# Antibody variants against the Dr hemagglutinin structural subunit of Escherichia coli

Target sequence: GFTPSGTTGTTKLTVTEECQVRVGDLTVAKTRGQLTDAAPIGPVTVQALGCDARQVALKADTDNFEQGKFFLISDNNRDKLYVNIRPTDNSAWTTDNGVFYKNDVGSWGGIIGIYVDGQQTNTPPGNYTLTLTGGYWAK

Starting antibody Fv, numbered sequentially along each chain: VH: QVQLVQSGAEVKKPGASVKVSCKASGYTFDMIQIHWVRQAPGQGLEWMGYIFIYMGFTKYNEKFKGKATMTSDTSASTAYMELSSLRSDDTAVYYCARQDYDFHSLEYWGQGTTVTVSS VL: DIVMTQSPSTLSASVGDRVTITCKASQSVSKHLAWYQQKPGKAPKLLISDASSLQSGVPSRFSGSGSGTEFTLTISSLQPDDFATYFCQQNYDYPYTFGQGTKLEIK

All structures and binding effects here are computed predictions that experiments would need to confirm.

## Trial 1: heavy-chain Phe52→Leu and Phe103→Thr

In the starting design, the first baseline, heavy-chain Phe52 rests against target Pro43, Thr88 and Ile111, while heavy-chain Phe103 grazes target Asn90. Replacing both rings gives a far poorer predicted binder, and the baseline stands. No reliable binding pose emerges to explain the loss.

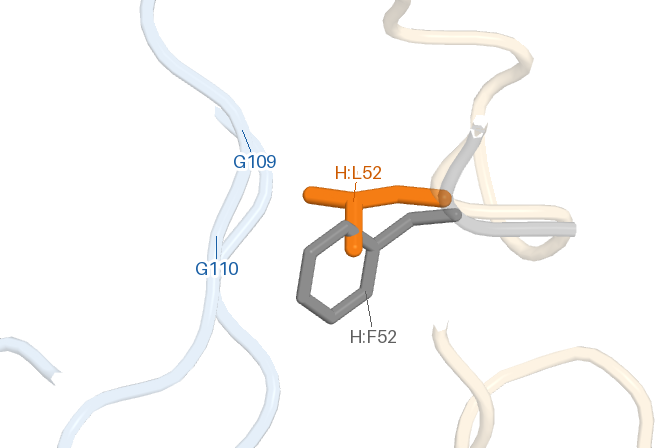
Heavy-chain Phe52→Leu near target Gly109 and Gly110, with the old side chain in gray overlaid on the new pose, the new one in orange and target residues in blue. Here and below, any dashes link polar atoms that lie close in one sampled model; the text goes by what most predictions agree on, which may be fewer bonds.

## Trial 2: heavy-chain Met55→Val and Asp102→Glu

Heavy-chain Met55 touches target Pro43, Thr45 and Ile111, and heavy-chain Asp102 forms a salt bridge with target Arg86. The variant is a better predicted binder and becomes the baseline. Valine keeps only the Thr45 contact and glutamate has no stable partner, so the contacts do not explain the gain.

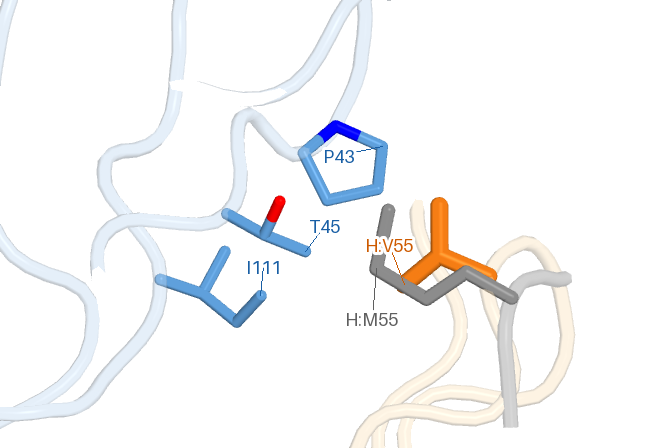
Heavy-chain Met55→Val with target Pro43, Thr45 and Ile111.

## Trial 3: heavy-chain Phe29→Ser and Phe103→Thr

Small polar residues replace heavy-chain Phe29, which brushes target Lys30 and Pro40, and Phe103, which grazes target Asn90. Predicted binding is about the same, and neither mutation is kept. Serine settles against Pro40 and threonine still skims Asn90, suggesting that neither ring contributes much in this baseline.

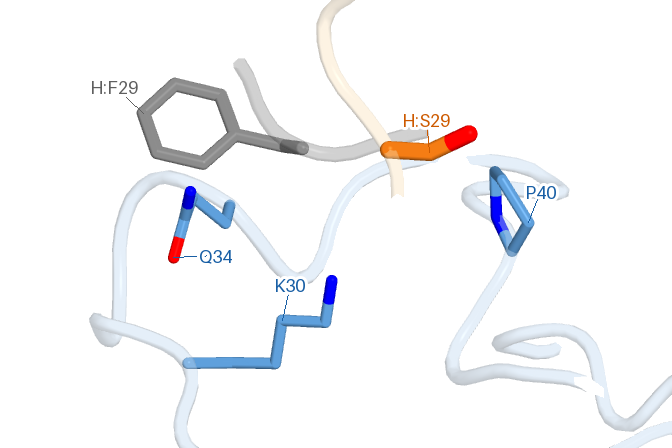
Heavy-chain Phe29→Ser with target Lys30, Gln34 and Pro40.

## Trial 4: heavy-chain Met31→Tyr and light-chain Asn91→Leu

Heavy-chain Met31 lies against target Pro40, Gly42, Pro43 and Tyr115, while light-chain Asn91 hydrogen-bonds to target Asn90 through both backbone and side chain. The result is a poorer predicted binder and is set aside. In an altered pose, tyrosine touches target Pro43, Ile111 and Gly113 and hydrogen-bonds to Tyr115, while leucine makes no lasting contact. Either the added bulk or the lost Asn90 bonds could be responsible.

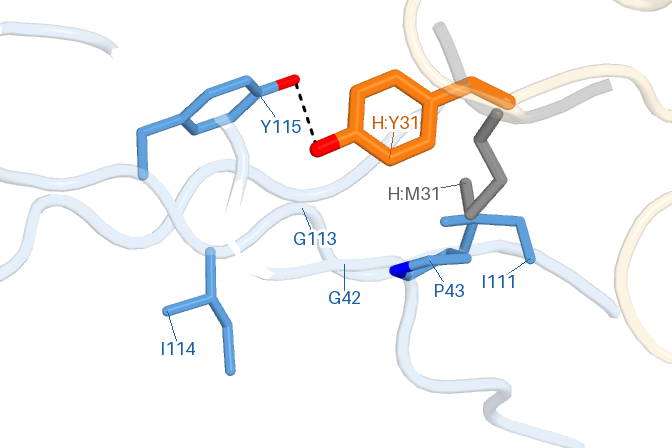
Heavy-chain Met31→Tyr, overlaid on the new pose, with target Pro43, Ile111, Gly113 and Tyr115.

## Trial 5: heavy-chain Asp30→Met and light-chain Tyr92→Gln

Heavy-chain Asp30 has no stable target contact, and light-chain Tyr92 only brushes target Asn90. This is a comparable predicted binder, so the baseline stays. Methionine reaches target Val28 and Pro43, but contacts lost elsewhere with Pro43 and Tyr115 may cancel any benefit.

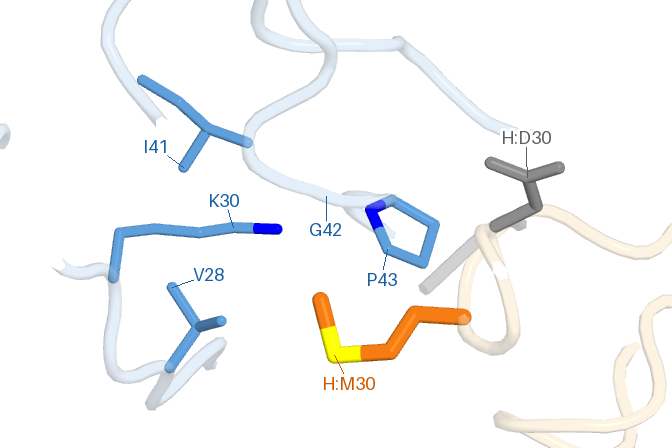
Heavy-chain Asp30→Met, overlaid on the new pose, with target Val28, Lys30 and Pro43.

## Trial 6: heavy-chain Phe29→Ser

Serine alone replaces the heavy-chain ring that skims target Lys30 and Pro40. Predicted binding hardly moves, and the mutation is dropped. Serine just grazes Pro40, consistent with a peripheral position.

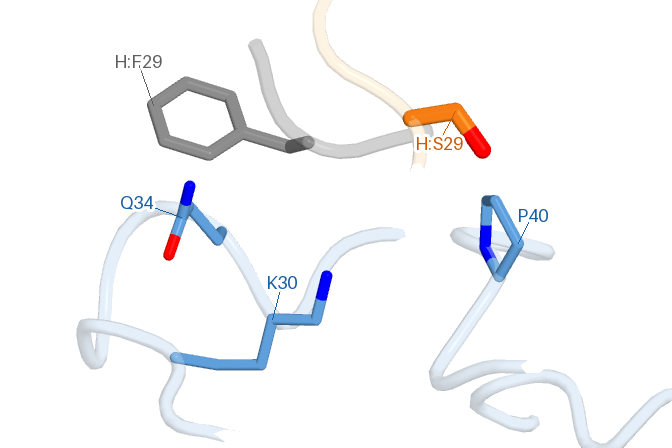
Heavy-chain Phe29→Ser with target Lys30, Gln34 and Pro40.

## Trial 7: heavy-chain Phe57→Tyr

This mutation adds a hydroxyl to heavy-chain Phe57, which covers target Thr45, Gly109, Gly110 and Ile111. The variant is a similar predicted binder and is not adopted. Tyrosine keeps those contacts and hydrogen-bonds to both glycine backbones, perhaps only repaying the cost of stripping water from the hydroxyl.

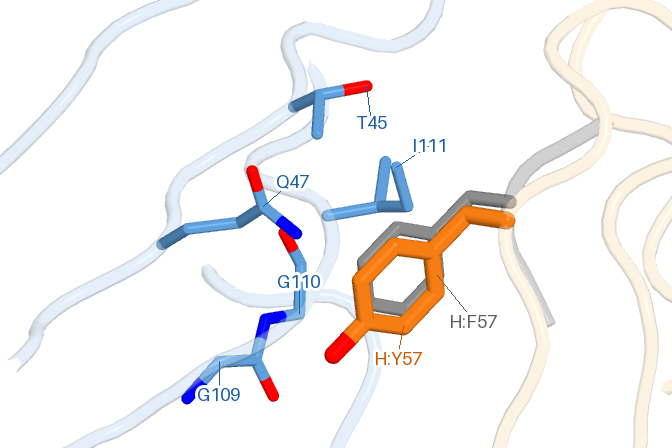
Heavy-chain Phe57→Tyr with target Thr45, Gly109, Gly110 and Ile111.

## Trial 8: heavy-chain Asp30→Glu

Heavy-chain Asp30, which lacks a steady partner, grows by one methylene group. The result is a better predicted binder and the new baseline. Glutamate forms a salt bridge with target Lys30, probably because its extra length brings the charge within reach.

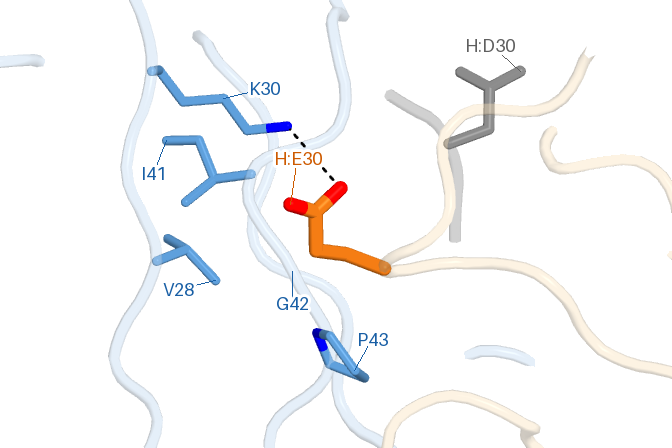
Heavy-chain Asp30→Glu, overlaid on the new pose, with target Val28, Lys30 and Pro43.

## Trial 9: heavy-chain Phe52→Leu and Phe103→Thr

In the current baseline, heavy-chain Phe52 touches target Thr88 and Ile111, and heavy-chain Phe103 grazes target Asn90. This time the pair gives a comparable predicted binder, and the baseline holds. Leucine meets target Pro43 and Ile111, and heavy-chain Gln33 and His104 gain hydrogen bonds to target Thr88. The contrast with trial 1 suggests that tolerance depends on the surrounding residues.

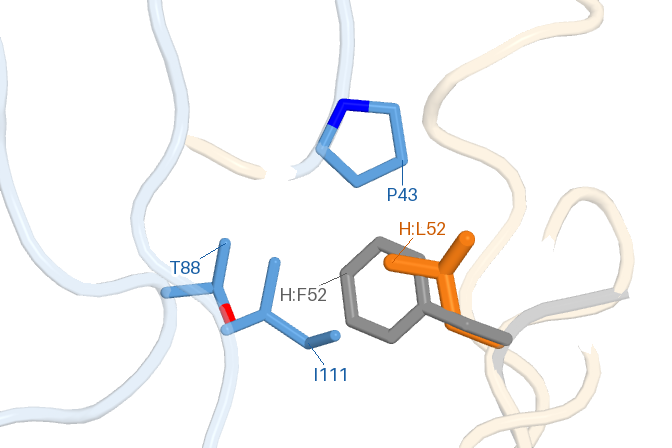
Heavy-chain Phe52→Leu with target Pro43, Thr88 and Ile111.

## Trial 10: heavy-chain Met31→Glu and light-chain Asn91→Leu

Heavy-chain Met31 sits on target Pro40, Gly42, Pro43 and Tyr115, and light-chain Asn91 hydrogen-bonds to target Asn90. The variant is a far poorer predicted binder, has no dependable pose and is discarded. A charge on a largely nonpolar patch and the loss of a hydrogen-bonding amide are both plausible causes.

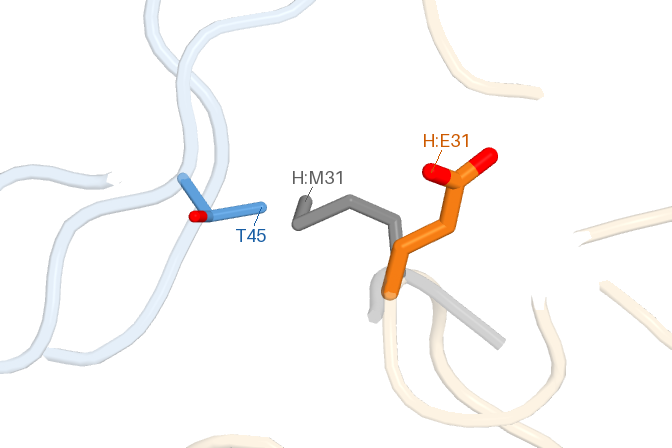
Heavy-chain Met31→Glu, overlaid on the new pose, near target Thr45.

## Trial 11: heavy-chain Phe57→Asn and His104→Thr

Heavy-chain Phe57 spans target Thr45 and Gly109 to Ile111, while heavy-chain His104 rests on target Thr88 and Asp89 and hydrogen-bonds to Asn90. Shrinking both yields a far poorer predicted binder, which is not kept. It cannot be placed with confidence, possibly because two separate patches lose their cover together.

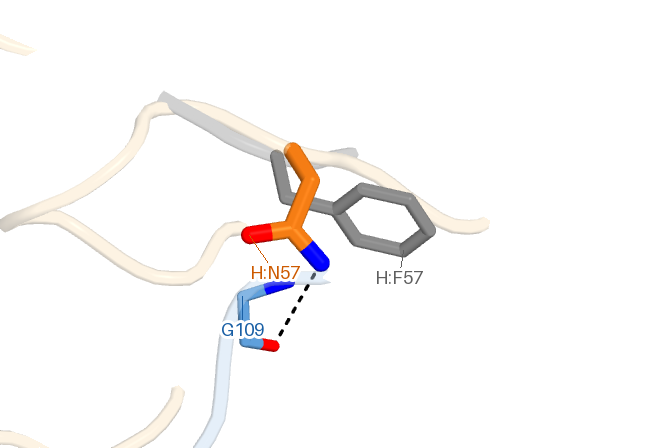
Heavy-chain Phe57→Asn, overlaid on the new pose, near target Gly109.

## Trial 12: heavy-chain Phe52→Leu and Tyr101→Asp

Heavy-chain Phe52 contacts target Thr88 and Ile111, and heavy-chain Tyr101 leans on target Pro40. The variant is a slightly better predicted binder, and both mutations enter the baseline. Leucine touches target Pro43 and Ile111, aspartate finds no steady partner, and heavy-chain Tyr54 loses its hydrogen bond to target Thr27. Heavy-chain Gln33 again bonds to target Thr88, perhaps given room by leucine, though neither mutation can be credited alone.

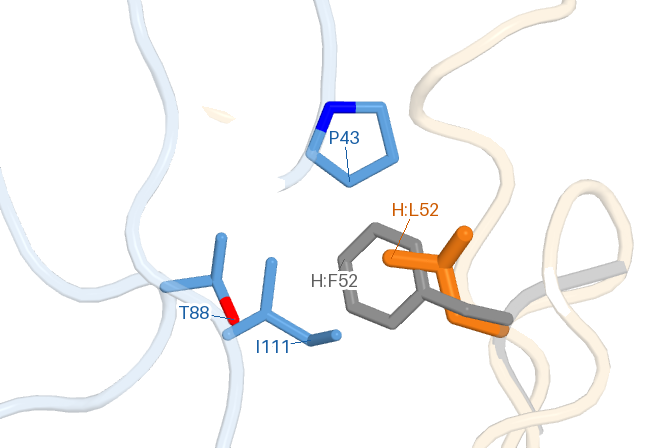
Heavy-chain Phe52→Leu with target Pro43, Thr88 and Ile111.

## Trial 13: heavy-chain Met31→Leu and light-chain Tyr92→Lys

Heavy-chain Met31 now touches target Pro40, Gly42 and Pro43, and light-chain Tyr92 brushes target Asp104. The pair makes a far poorer predicted binder and is dropped. Leucine trades target Gly42 for Tyr115, lysine has no stable contact, and heavy-chain Thr28, Val55 and Phe57 lose packing. Branched leucine may fit less well than flexible methionine, but the lysine could also contribute.

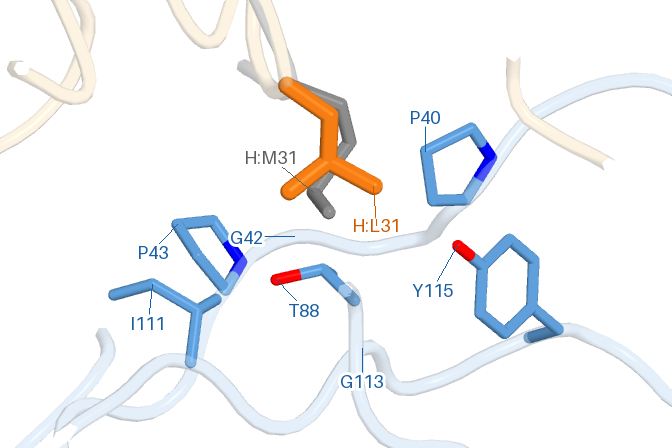
Heavy-chain Met31→Leu with target Pro40, Gly42, Pro43 and Tyr115.

## Trial 14: heavy-chain His104→Arg and light-chain His32→Gln

Both histidines hydrogen-bond to target Asn90, and heavy-chain His104 also lies against target Thr88 and Asp89. Replacing them produces a far poorer predicted binder, so both stay. No trustworthy pose results, which suggests that hydrogen-bonding ability is insufficient around Asn90 without a suitable shape.

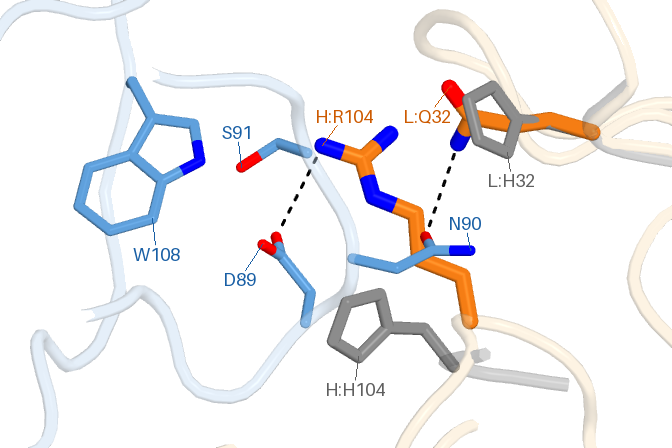
Heavy-chain His104→Arg and light-chain His32→Gln, overlaid on the new pose, with target Asp89, Asn90, Ser91 and Trp108.

## Trial 15: heavy-chain Phe103→Thr

In this baseline, the backbone of heavy-chain Phe103 hydrogen-bonds to target Asn90. The single mutant is a far poorer predicted binder and is rejected. Threonine merely grazes Asn90, and heavy-chain Thr28, Val55 and Phe57 lose packing, although His104 gains contacts. The ring may position the loop for that backbone bond, which the baselines of trials 3 and 9 lacked. It was also absent before trial 1, however, so that loss remains unexplained.

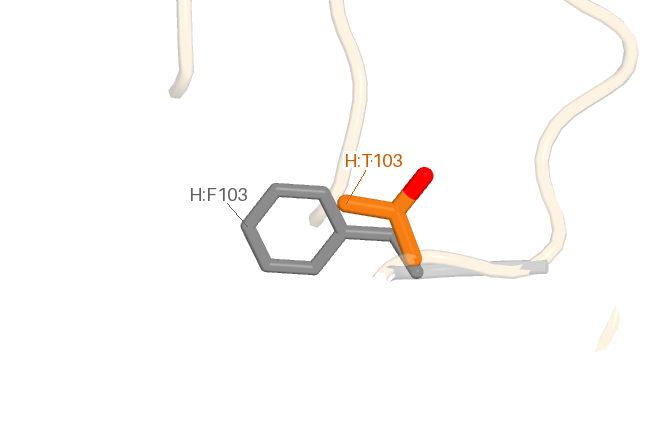
Heavy-chain Phe103→Thr, with no target residue close enough to draw.

## Trial 16: heavy-chain Glu30→Tyr and Tyr54→Leu

Heavy-chain Glu30 pairs with target Lys30, and heavy-chain Tyr54 rests on target Pro43. This variant is a far poorer predicted binder, leaving the baseline unchanged. Leucine retains the Pro43 contact, while the new tyrosine lies against target Pro40. The lost salt bridge is a likely cause, though it is not isolated here.

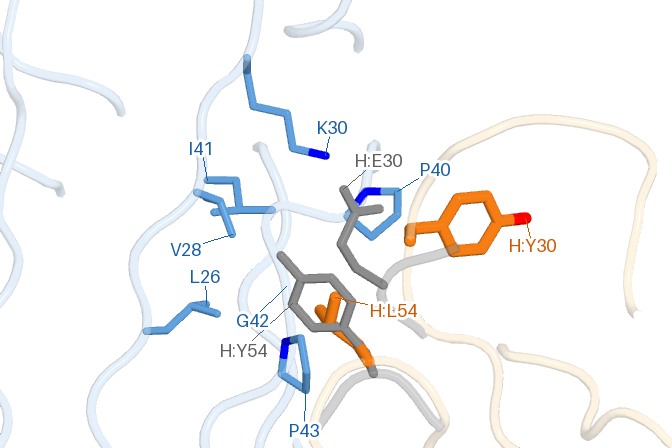
Heavy-chain Glu30→Tyr and Tyr54→Leu with target Lys30, Pro40 and Pro43.

## Trial 17: heavy-chain Met31→Phe and His104→Tyr

Larger aromatics replace heavy-chain Met31, on target Pro40, Gly42 and Pro43, and heavy-chain His104, on target Thr88 to Asn90. The outcome is a poorer predicted binder, which is not retained. Phenylalanine adds target Thr88, Gly113 and Tyr115, and tyrosine exchanges the Asn90 hydrogen bond for bonds to target Arg86 and the Pro87 backbone. Heavy-chain Thr28 and Val55 lose contact, so the bulk may disturb the fit elsewhere.

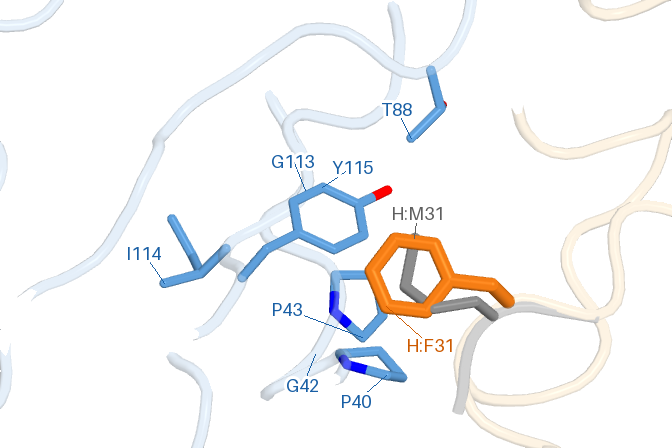
Heavy-chain Met31→Phe with target Pro40, Pro43, Thr88 and Tyr115.

## Trial 18: heavy-chain Tyr54→Val and light-chain His32→Tyr

Heavy-chain Tyr54 touches target Pro43, and light-chain His32 both contacts and hydrogen-bonds to target Asn90. The variant is a roughly equivalent predicted binder, and the baseline remains. Valine has no steady contact, and tyrosine lies against Asn90 without the bond. Both lost interactions may be dispensable, or the larger light-chain ring may compensate.

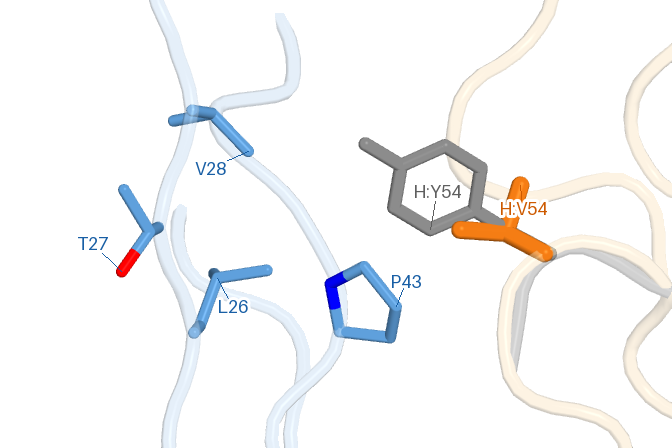
Heavy-chain Tyr54→Val with target Leu26, Thr27, Val28 and Pro43.

## Trial 19: heavy-chain Gln99→His and light-chain His32→Thr

Heavy-chain Gln99 hydrogen-bonds to the backbone of target Thr88, and light-chain His32 to target Asn90. Together the mutations give a poorer predicted binder and are not carried forward. The new histidine keeps the Thr88 bond, but threonine only touches Asn90. Heavy-chain Gln33 and His104 also lose their hydrogen bonds, which may outweigh a new salt bridge from heavy-chain Asp101 to target Arg86.

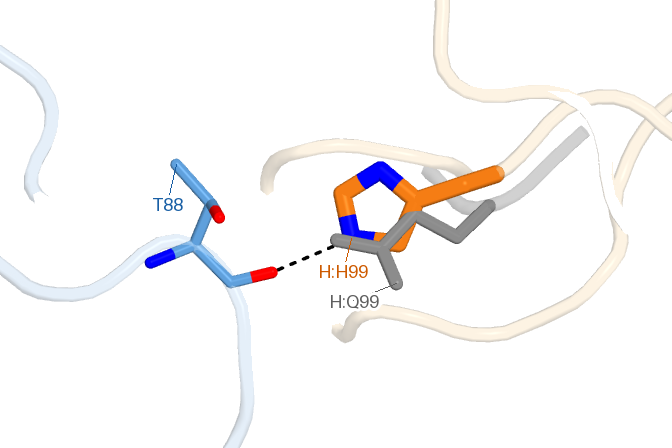
Heavy-chain Gln99→His with target Thr88.

## The final design

The best design overall comes from trial 12 and carries heavy-chain Asp30→Glu, Phe52→Leu, Met55→Val, Tyr101→Asp and Asp102→Glu, with the light chain unchanged. It is a far better predicted binder than the start, and its interface is modelled with confidence.

Final sequence: VH: QVQLVQSGAEVKKPGASVKVSCKASGYTFEMIQIHWVRQAPGQGLEWMGYILIYVGFTKYNEKFKGKATMTSDTSASTAYMELSSLRSDDTAVYYCARQDDEFHSLEYWGQGTTVTVSS VL: DIVMTQSPSTLSASVGDRVTITCKASQSVSKHLAWYQQKPGKAPKLLISDASSLQSGVPSRFSGSGSGTEFTLTISSLQPDDFATYFCQQNYDYPYTFGQGTKLEIK

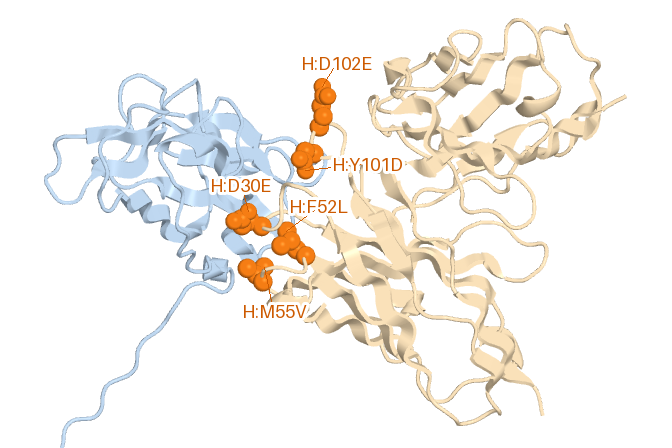
The final complex, with the target in pale blue, the binder in pale orange and the side chains that differ from the start as orange spheres.

## What this target wants from a binder

The predictions favor an acid long enough to reach target Lys30: heavy-chain Glu30 provides the only gain traced to a single mutation. Across the largely nonpolar surface of target Pro40, Pro43, Thr45 and Ile111, they favor flexible heavy-chain Met31, compact aliphatic Leu52 and Val55, and an aromatic ring at heavy-chain position 57.

Around target Thr88 to Asn90, they favor preserving the hydrogen bonds from heavy-chain Gln33, Gln99 and His104 and light-chain Asn91 and Tyr94, with a ring at light-chain position 32. Heavy-chain Phe103 is worth keeping even though its contact is through the backbone. Heavy-chain position 29 appears more permissive.

The predictions argue against replacing heavy-chain Met31 or His104 or light-chain Asn91. Every such variant is a poorer predicted binder, although each carries two mutations. Extra contacts from bulkier side chains do not reliably improve predicted binding, and a mutation tolerated in one baseline can be costly in another.